Fitting a nanobody to a mixed-charge surface on a PilZ domain protein

A surface that mixes positive and negative charges poses an awkward problem, because a side chain that attracts one residue may repel its neighbor. Burying any of those charges also means stripping away water, a cost that a well-placed partner must repay. The site considered here, on a PilZ domain-containing protein from Acidobacteriota, is of this kind, with lysines, glutamates and an arginine on its strands and a partly hydrophobic loop nearby. The binder is a nanobody of 113 residues. All the structures and binding outcomes that follow come from computer models, and none has been measured.

The target sequence is: MPVKASWIDEESGKKVNVLGTTENIGESSALVNLEVLPPVGSEVKLRILEEEKTIIEVSTKVIRVERDPSKPLAALSVLVNLKKWKDVAMEAAQKWVTRHWQLNYEEEWVN

The starting nanobody is: QVQLQESGGGLVQPGGSLRLSCAASGTGFIDDSLGWYRQAPGKERELVASITSDGDPSYAESVEGRFTISRDNVKNTLYLQMNSLKPEDTAMYYCRDQDEGSWGQGTQVTVSS

Here is the predicted structure of the unmutated complex.
């Protein structure tokens, strides 16, 4: 799923906004591919997007980063709104599975 | 830049209530996300509650149902209503502009039997 991540760069004091995608969503966490990685321990505002609209916004803490140039990843721990986050992650995963089943079924019917 | 000043802390008994205020001066307050954080002795500062510019609140699990964050964009003031206070709520409480990274000076809340 596409995401926007935002944080304050402590050296410049300026807001950084970065696009990315989810690699994995847990009940209180997310693993995200980001174009620029935030510092470990920083507070990152994460927005999950669906059809270019924010479906949830949460504050997170960066618990680790993986600096593979081909696939930079940040592991984020959700700090607030955990109940809504859990509901959104499960619903989004359910919609994703349902959409894949519908697309496969429709392809069989049409073709 | 936003300048922030907290008030409303004090000593209360368990089960009591306090209302914290954070007065903001400067520009940008209305457009920004705001948060209340706390730091107990020997612990890291933690996010307690946040509110978007549109007034959508979020809470840490430990305070859900007991604390209420709100904002008044006319008065440029952020509030935290704290009910059913527990000794573990004892901390220095800070407001923060989450979009600018600005912090207030803090106000002490002490919950003691």
């Amino acid at each position: 799923m596409p995401v926007k991540a935002s944080w304050i760069d402590e050296e410049s004091g300026k807001k950084v906004n970065v696009l990315g995608t989810t690699e994995n969503i847990g009940e209180s966490s997310a693993l995200v591919n980001l174009e620029v990685l935030p510092p470990v321990g920083s507070e990152v505002k994460l927005r999950i997007l669906e059809e270019e609209k924010t479906i949830i916004e949460v504050s997170t803490k960066v618990i680790r980063v993986e600096r593979d140039p081909s696939k930079p990843l940040a592991a984020l721990s959700v700090l607030v709104n955990l109940k809504k986050w859990k509901d959104v992650a499960m619903e989004a995963a359910q919609k994703w599975v349902t959409r894949h089943w519908q697309l496969n079924y429709e392809e069989e019917w049409v073709n | 830049q936003v300048q922030l000043q907290e008030s409303g802390g004090g000593l209360v008994q368990p089960g009591g209530s306090l209302r914290l205020s954070c007065a903001a001066s400067g520009t940008g307050f209305i457009d920004d996300s705001l948060g209340w954080y706390r730091q107990a002795p020997g612990k890291e500062r933690e996010l307690v509650a946040s509110i978007t510019s549109d007034g959508d609140p979020s809470y840490a699990e430990s305070v859900e149902g007991r604390f209420t964050i709100s904002r008044d964009n006319v008065k440029n003031t952020l509030y935290l209503q704290m009910n059913s206070l527990k000794p573990e709520d004892t901390a220095m409480y800070y407001c923060r502009d989450q979009d600018e990274g600005s912090w207030g000076q803090g106000t002490q809340v002490t919950v003691s039997s």

Residues are numbered sequentially along each chain, without an antibody numbering scheme. In the starting model, the binder's Y37 and R96 meet target E43, while its S33, E44 and D99 meet the target lysines K45, K61 and K15, respectively. Binder L47, S58 and Y59 lie along the target loop from L79 to N81. Each mutant is compared with the parent sequence, meaning the best design so far, and edits always refer to the binder.

The first mutant combines S33D in CDR1 with T52R in CDR2. The serine donates or accepts a hydrogen bond at target K45, and the threonine only grazes target E57. The modelled interaction gets stronger, and this becomes the parent sequence. D33 forms a salt bridge with K45, R52 forms one with E57, and binder Q98 now rests against K45. Charge pairing probably outweighs the repulsion between D33 and nearby E57, though the share of each edit is unknown.

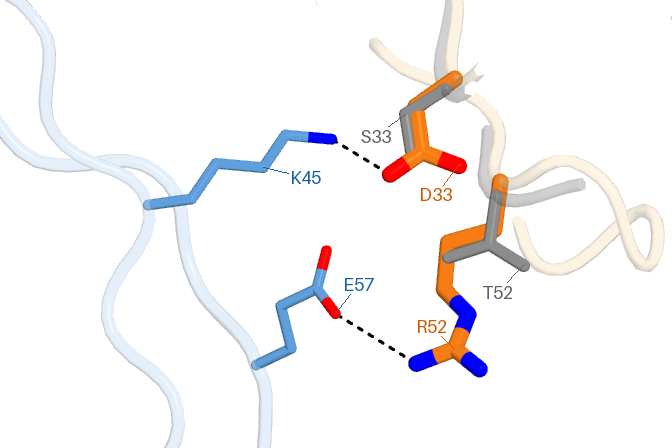
S33D and T52R beside target K45 and E57, with old side chains in gray, new ones in orange and target residues in blue. Each close-up shows one of several predicted models, with close polar atoms joined by dashes; the description keeps to bonds found in a majority of the models.

Next come D33R and, in CDR3, Q98T. Both old residues engage target K45, the aspartate through its salt bridge and the glutamine through a hydrogen bond and close contact. The pair is predicted to be very harmful, and the model finds no reliable placement for the binder. Arginine would face the lysine with a like charge, and threonine may be too short to reach it, so K45 plausibly loses both partners.

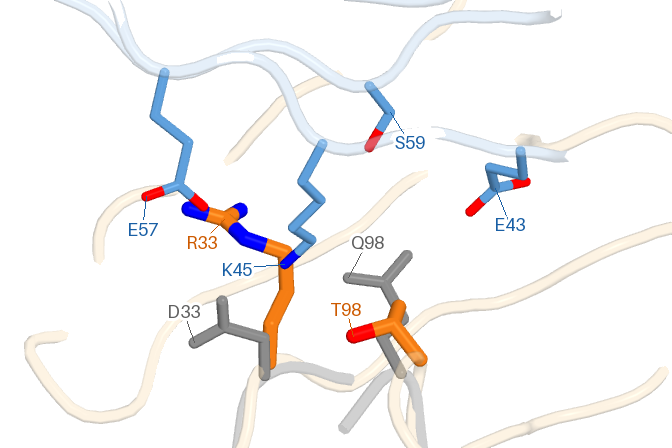
D33R and Q98T, overlaid on the parent's pose, near target E43, K45, E57 and S59.

Y59M and R96H alter CDR2 and CDR3. The backbone of Y59 hydrogen-bonds to that of target N81, and R96 makes a salt bridge with target E43. The modelled interaction gets much weaker, with no dependable binding geometry. Histidine is shorter than arginine and mostly neutral, making it a poor partner for a glutamate. Methionine could keep the backbone bond in principle, but the lost ring may also matter.

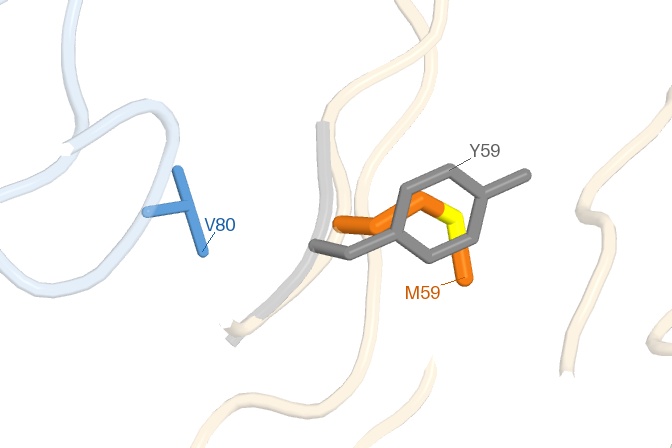
Y59M near target V80.

Another mutant carries D56V in CDR2 and G101R in CDR3, where the original residues just brush target K84 and I8, respectively. These edits are predicted to be strongly harmful, and the complex no longer settles into a credible arrangement. Such light contacts do not explain the loss, although both edits add positive net charge to a binder facing several lysines.

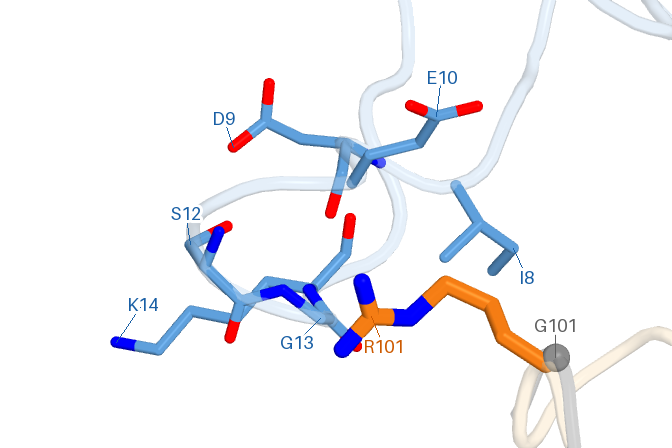
G101R, overlaid on the parent's pose, near target I8, D9, E10 and K14.

R52N is then paired with E100T in CDR3. The arginine holds the salt bridge to target E57, while the glutamate lies at the fringe of target I8 and G13. The combination is predicted to be helpful and is adopted as the parent sequence. N52 hydrogen-bonds to E57, and T100 remains marginal. Binder D33 gains a salt bridge to target R47 and binder D99 draws against target K15, while the close contacts of binder L47 with target L79 and of Q98 with K45 lapse. A compact neutral residue at 52 may let the neighboring charges fit better, but E100T could also contribute.

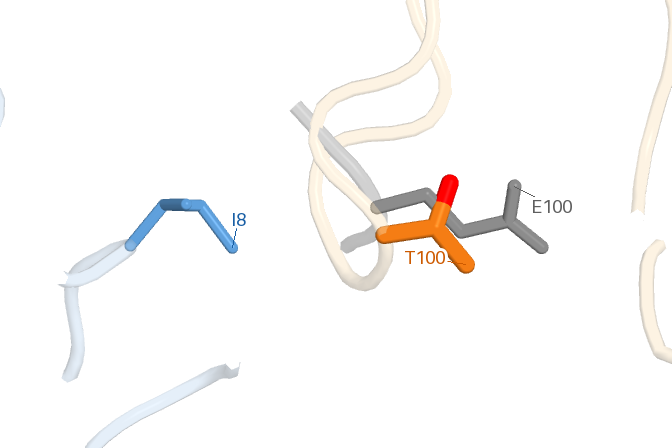
E100T beside target I8.

R96G and G101F both fall in CDR3, replacing the partner of target E43 and the glycine that skims target I8. The modelled interaction becomes far weaker, and the binder's position is uncertain. Glycine offers nothing to E43, and exchanging which positions carry a glycine may also reshape the loop.

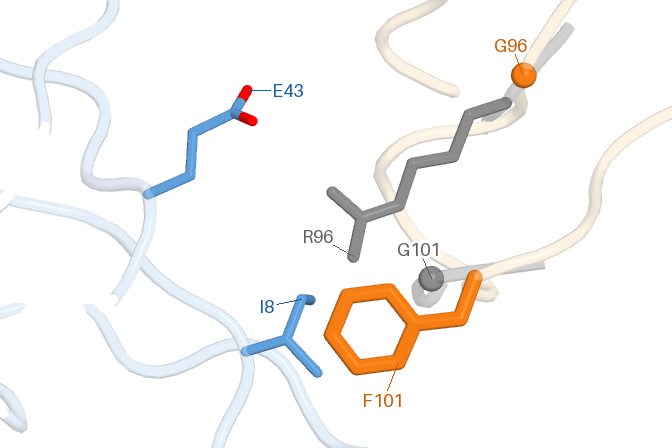
R96G and G101F with target I8 and E43.

The following mutant introduces two aspartates, N52D and G101D. In the parent sequence, N52 hydrogen-bonds to target E57 and G101 makes only faint contact with target I8. The predicted effect is very harmful. D101 lies against I8, but D52 puts a negative charge beside E57, which already has binder D33 nearby. Trading a hydrogen bond for repulsion is the likely cause, even though asparagine and aspartate are almost the same shape.

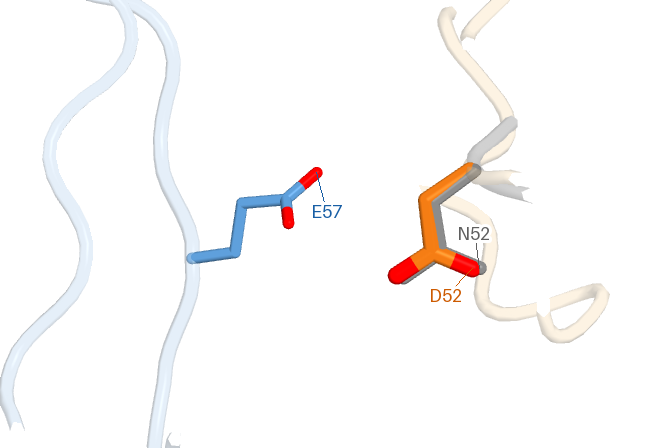
N52D beside target E57.

D33E lengthens the acid that bridges target K45 and R47, while S58A removes a hydroxyl from the CDR2 residue lying on target V80 and N81. Together they make the modelled interaction much weaker. Yet E33 keeps both salt bridges, still close to E57, and A58 touches the same loop residues as before. The contacts do not account for this result, a reminder that keeping the same partners need not preserve the quality of a fit.

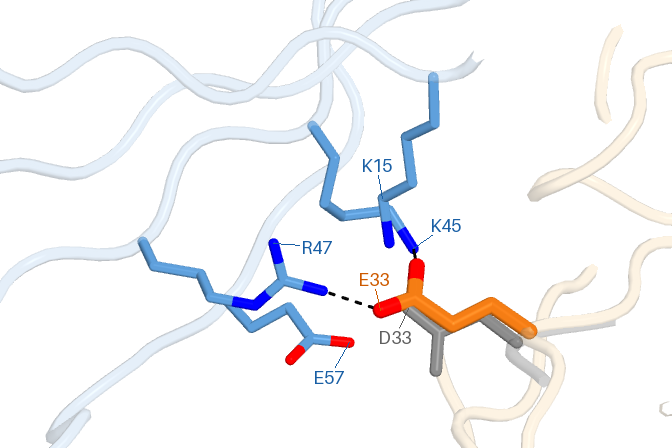
D33E among target K15, K45, R47 and E57.

G55D changes a CDR2 residue with no lasting target contact, and T100I changes one that only grazes target I8 and G13. The pair is predicted to be harmless but brings no gain, so the parent sequence stays. D55 finds no partner and I100 remains peripheral, while binder D99 sits less snugly on target K15. Both positions probably lie too far out for their chemistry to matter much here.

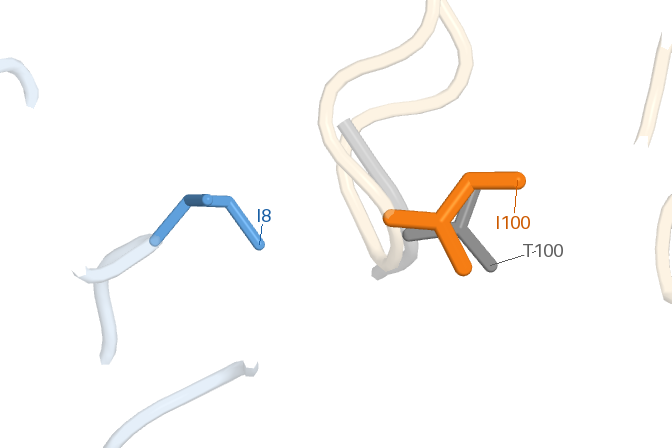
T100I near target I8.

The single edit G28T lies in CDR1, where the glycine has no steady contact with the target. The modelled interaction gets stronger, and the edit is carried forward. T28 makes no steady contact either, so the gain has no direct explanation at the interface. Threonine restricts the backbone more than glycine does and may help organize the loop that carries D33.

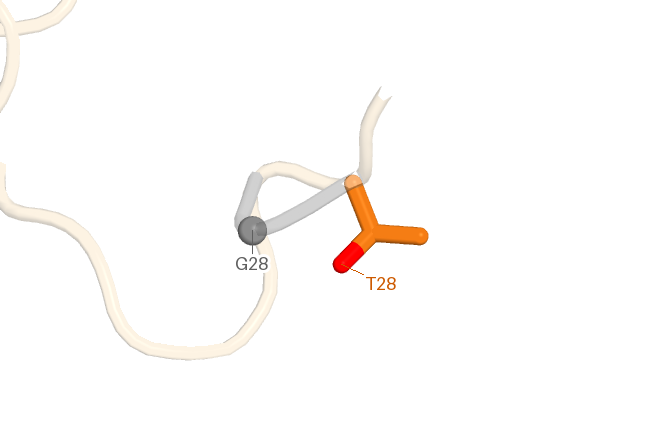
G28T, with the previous binder overlaid on the new pose and no target residue close enough to draw.

R96N and Q98M replace the salt bridge partner of target E43 and the hydrogen bond partner of target K45. This mutant is predicted to be very harmful, and no trustworthy complex emerges. Asparagine lacks arginine's charge and reach, and methionine lacks glutamine's amide, so two neighboring target charges are probably left poorly satisfied.

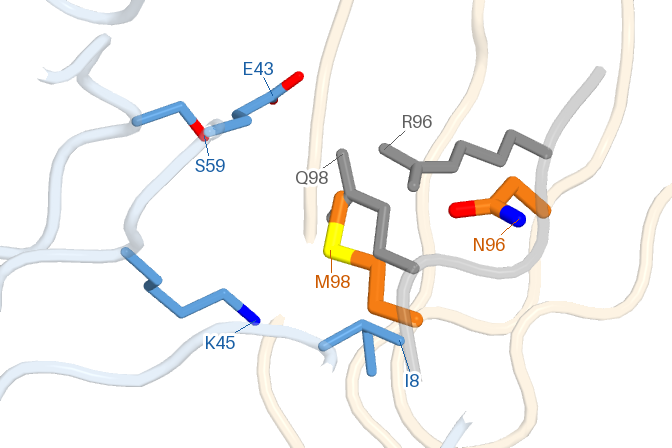
R96N and Q98M with target I8, E43, K45 and S59.

S53P puts a proline into CDR2 in place of a serine that has no regular target partner. The modelled interaction is essentially unchanged, and the edit is not kept. P53 also stays clear of the target. Elsewhere, binder E61 gains a salt bridge to target K86 while binder D33 loses its bridge to target K45, changes that may roughly cancel.

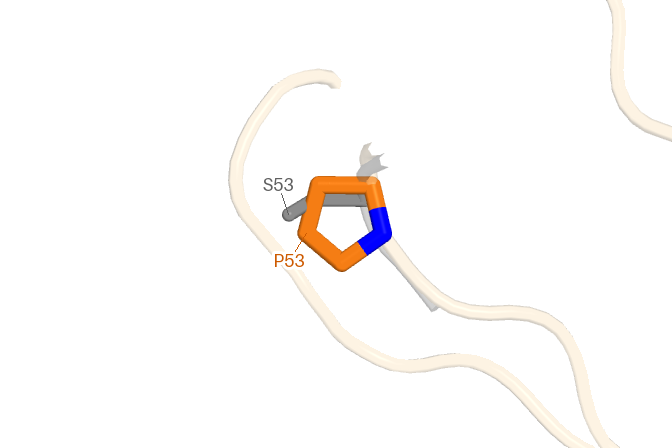
S53P, with no target residue close enough to draw.

S58L and Y59T change adjacent CDR2 residues, the serine that lies against target V80 and N81 and the tyrosine whose backbone bonds to N81. The modelled interaction weakens sharply, leaving the binder without a well-defined position. A bond between backbones requires close approach, which leucine's bulk could obstruct. The smaller alanine also appeared in a poor mutant, however, so size may not be the whole story, and losing the tyrosine may contribute.

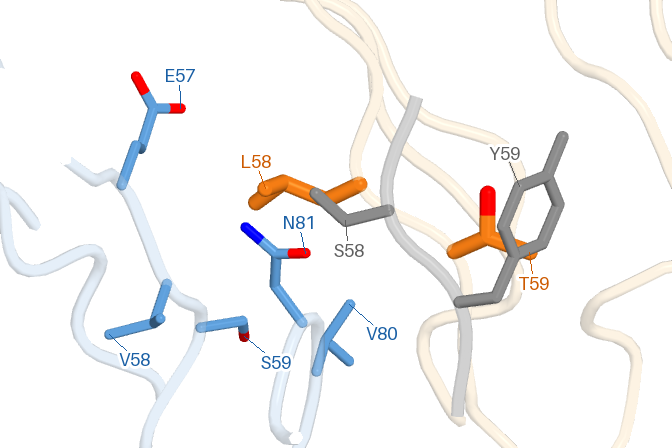
S58L and Y59T near target E57, S59, V80 and N81.

D33E returns, this time with N52W. The old aspartate bridges target K45 and R47, and the old asparagine hydrogen-bonds to target E57. The result is predicted to be strongly harmful, with no convincing docked arrangement. Tryptophan may fit badly in this polar spot. Since both mutants containing E33 fare poorly, the longer acid is also suspect, though it is never tested alone.

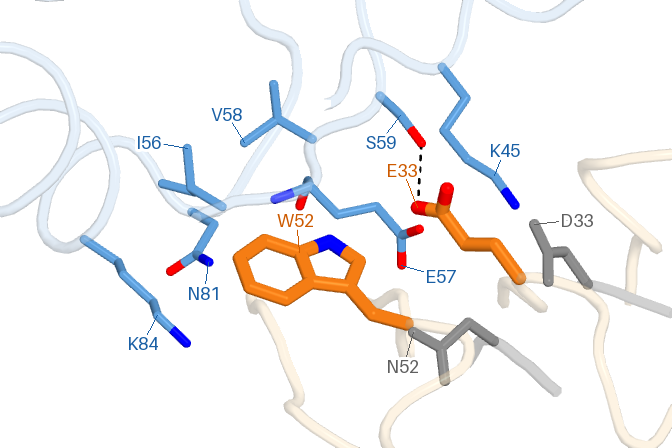
D33E and N52W near target K45, E57, N81 and K84.

R96M and D99N neutralize two CDR3 charges, which pair with target E43 and K15, respectively. The modelled interaction gets weaker, although the binder keeps a recognizable pose. M96 has no steady target contact, and N99 only brushes target I8 and K15. Side chains of similar size evidently cannot hold these contacts without their charges. Why the loss is milder than in the earlier mutants at 96 is unclear.

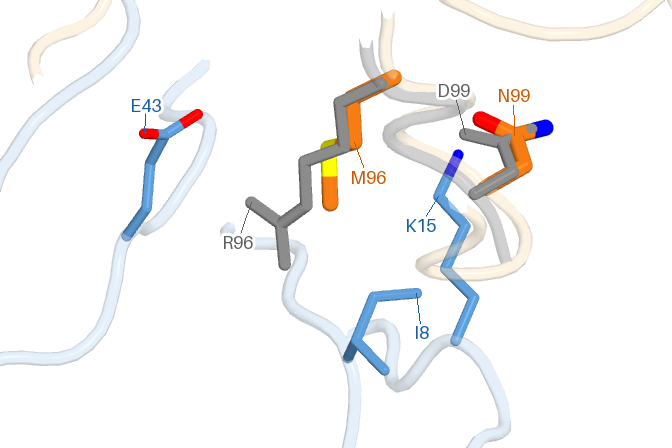
R96M and D99N with target I8, K15 and E43.

Q98L and G101V make CDR3 more hydrophobic, replacing the glutamine that hydrogen-bonds to target K45 and the glycine at the edge of target I8. The edits are predicted to be very harmful, and the binder cannot be placed with confidence. Leucine cannot accept a hydrogen bond from lysine, and branched valine may strain the loop. Threonine and methionine at 98 also belong to poor mutants, which suggests that the amide matters.

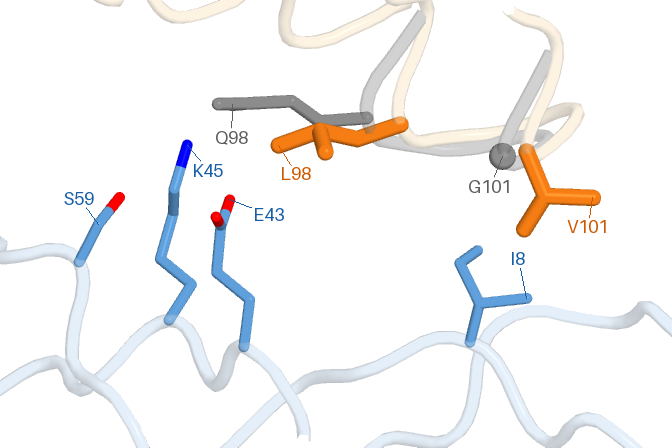
Q98L and G101V, overlaid on the parent's pose, near target I8, E43, K45 and S59.

I30K in CDR1 is combined with G101D. The isoleucine has no persistent target contact, and the glycine lightly touches target I8. The modelled interaction gets stronger, making this the new parent sequence. K30 stays away from the target, whereas D101 settles against I8. That contact may help, as may the loss of a hydrophobic residue at 30, and the two cannot be separated. The result does suggest that N52D was the main liability in the earlier mutant containing G101D.

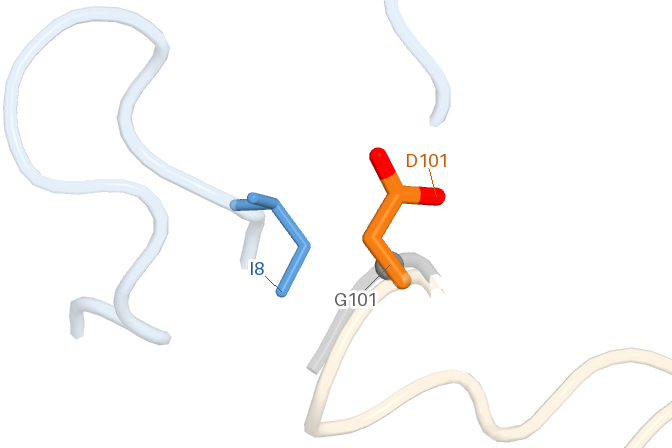
G101D beside target I8.

S58K and D99L alter the serine resting on target V80 and N81 and the aspartate paired with target K15. The predicted effect is again large and harmful, with no reliable bound geometry. Leucine cannot form the salt bridge, and lysine brings length and charge to a close contact with an uncharged stretch of loop. Either could be enough.

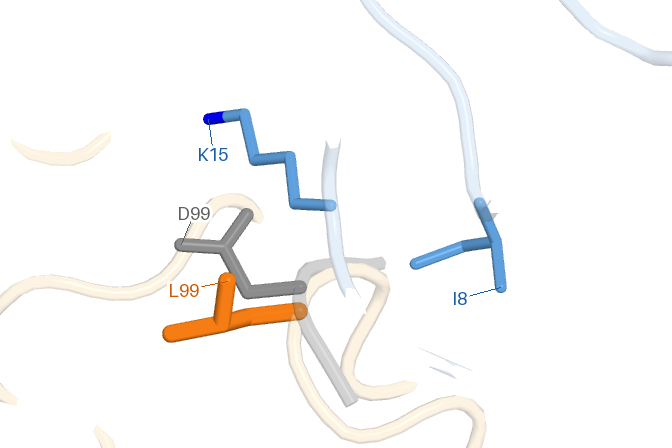
D99L, overlaid on the parent's pose, near target I8 and K15.

Y59E and R96Y replace the residue whose backbone bonds to target N81 and the arginine that pairs with target E43. The modelled interaction gets far weaker, and the binding mode is left unresolved. Tyrosine cannot supply the positive charge that E43 appears to favor, while glutamate at 59 puts a charge near hydrophobic target V80.

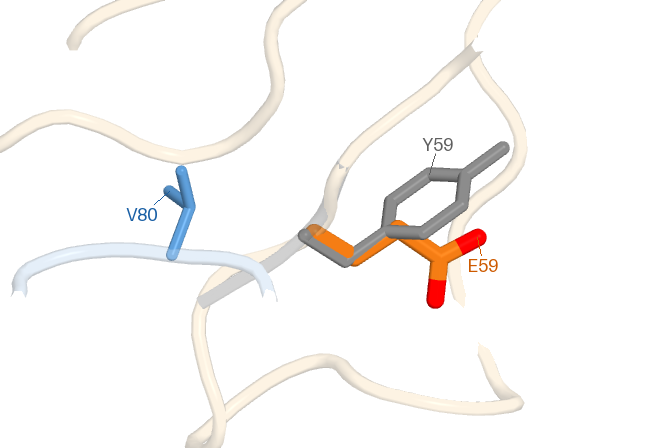
Y59E, overlaid on the parent's pose, near target V80.

The best design overall is the mutant that added I30K and G101D. It differs from the start by G28T, I30K, S33D, T52N, E100T and G101D, and its predicted interaction is much stronger, with a confidently modelled interface. In this model, binder D33 reaches target K15 as well as K45 and R47, and binder E61 pairs with target K86.

Its sequence is: QVQLQESGGGLVQPGGSLRLSCAASGTTFKDDDLGWYRQAPGKERELVASINSDGDPSYAESVEGRFTISRDNVKNTLYLQMNSLKPEDTAMYYCRDQDTDSWGQGTQVTVSS

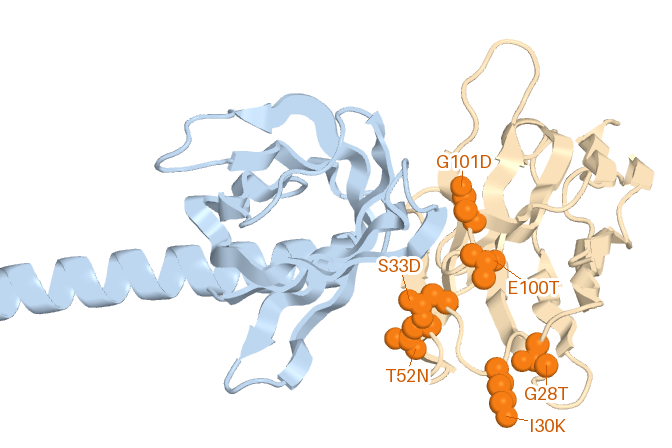
The whole final complex, with the target in pale blue, the binder in pale orange and side chains that differ from the start as orange spheres.

For this target, the predictions favor a binder that answers each charge locally. The target's basic cluster of K15, K45 and R47 is best served by a short acid at binder position 33, with aspartate at 99 for K15 and glutamine at 98 for K45. Target E43 favors arginine at 96, supported by the framework residue Y37, and target E57 suits a compact, neutral hydrogen bond donor at 52. Along the target's V80 and N81, the models favor keeping serine at 58 and tyrosine at 59, with binder L47 alongside. The framework glutamates at 44 and 61, never varied here, pair with target K61 and K86. Near target I8, aspartate suits binder position 101, and away from the interface, threonine at 28 is predicted to help.

The predictions disfavor an acid or a large ring at 52, a longer or positive side chain at 33, bulk at 58, and the loss of the charged or polar groups at 96, 98 and 99. Arginine, phenylalanine and valine at 101 also appear only in poor mutants. Because most edits are tested in pairs, these preferences are firmer as a pattern than as verdicts on single residues.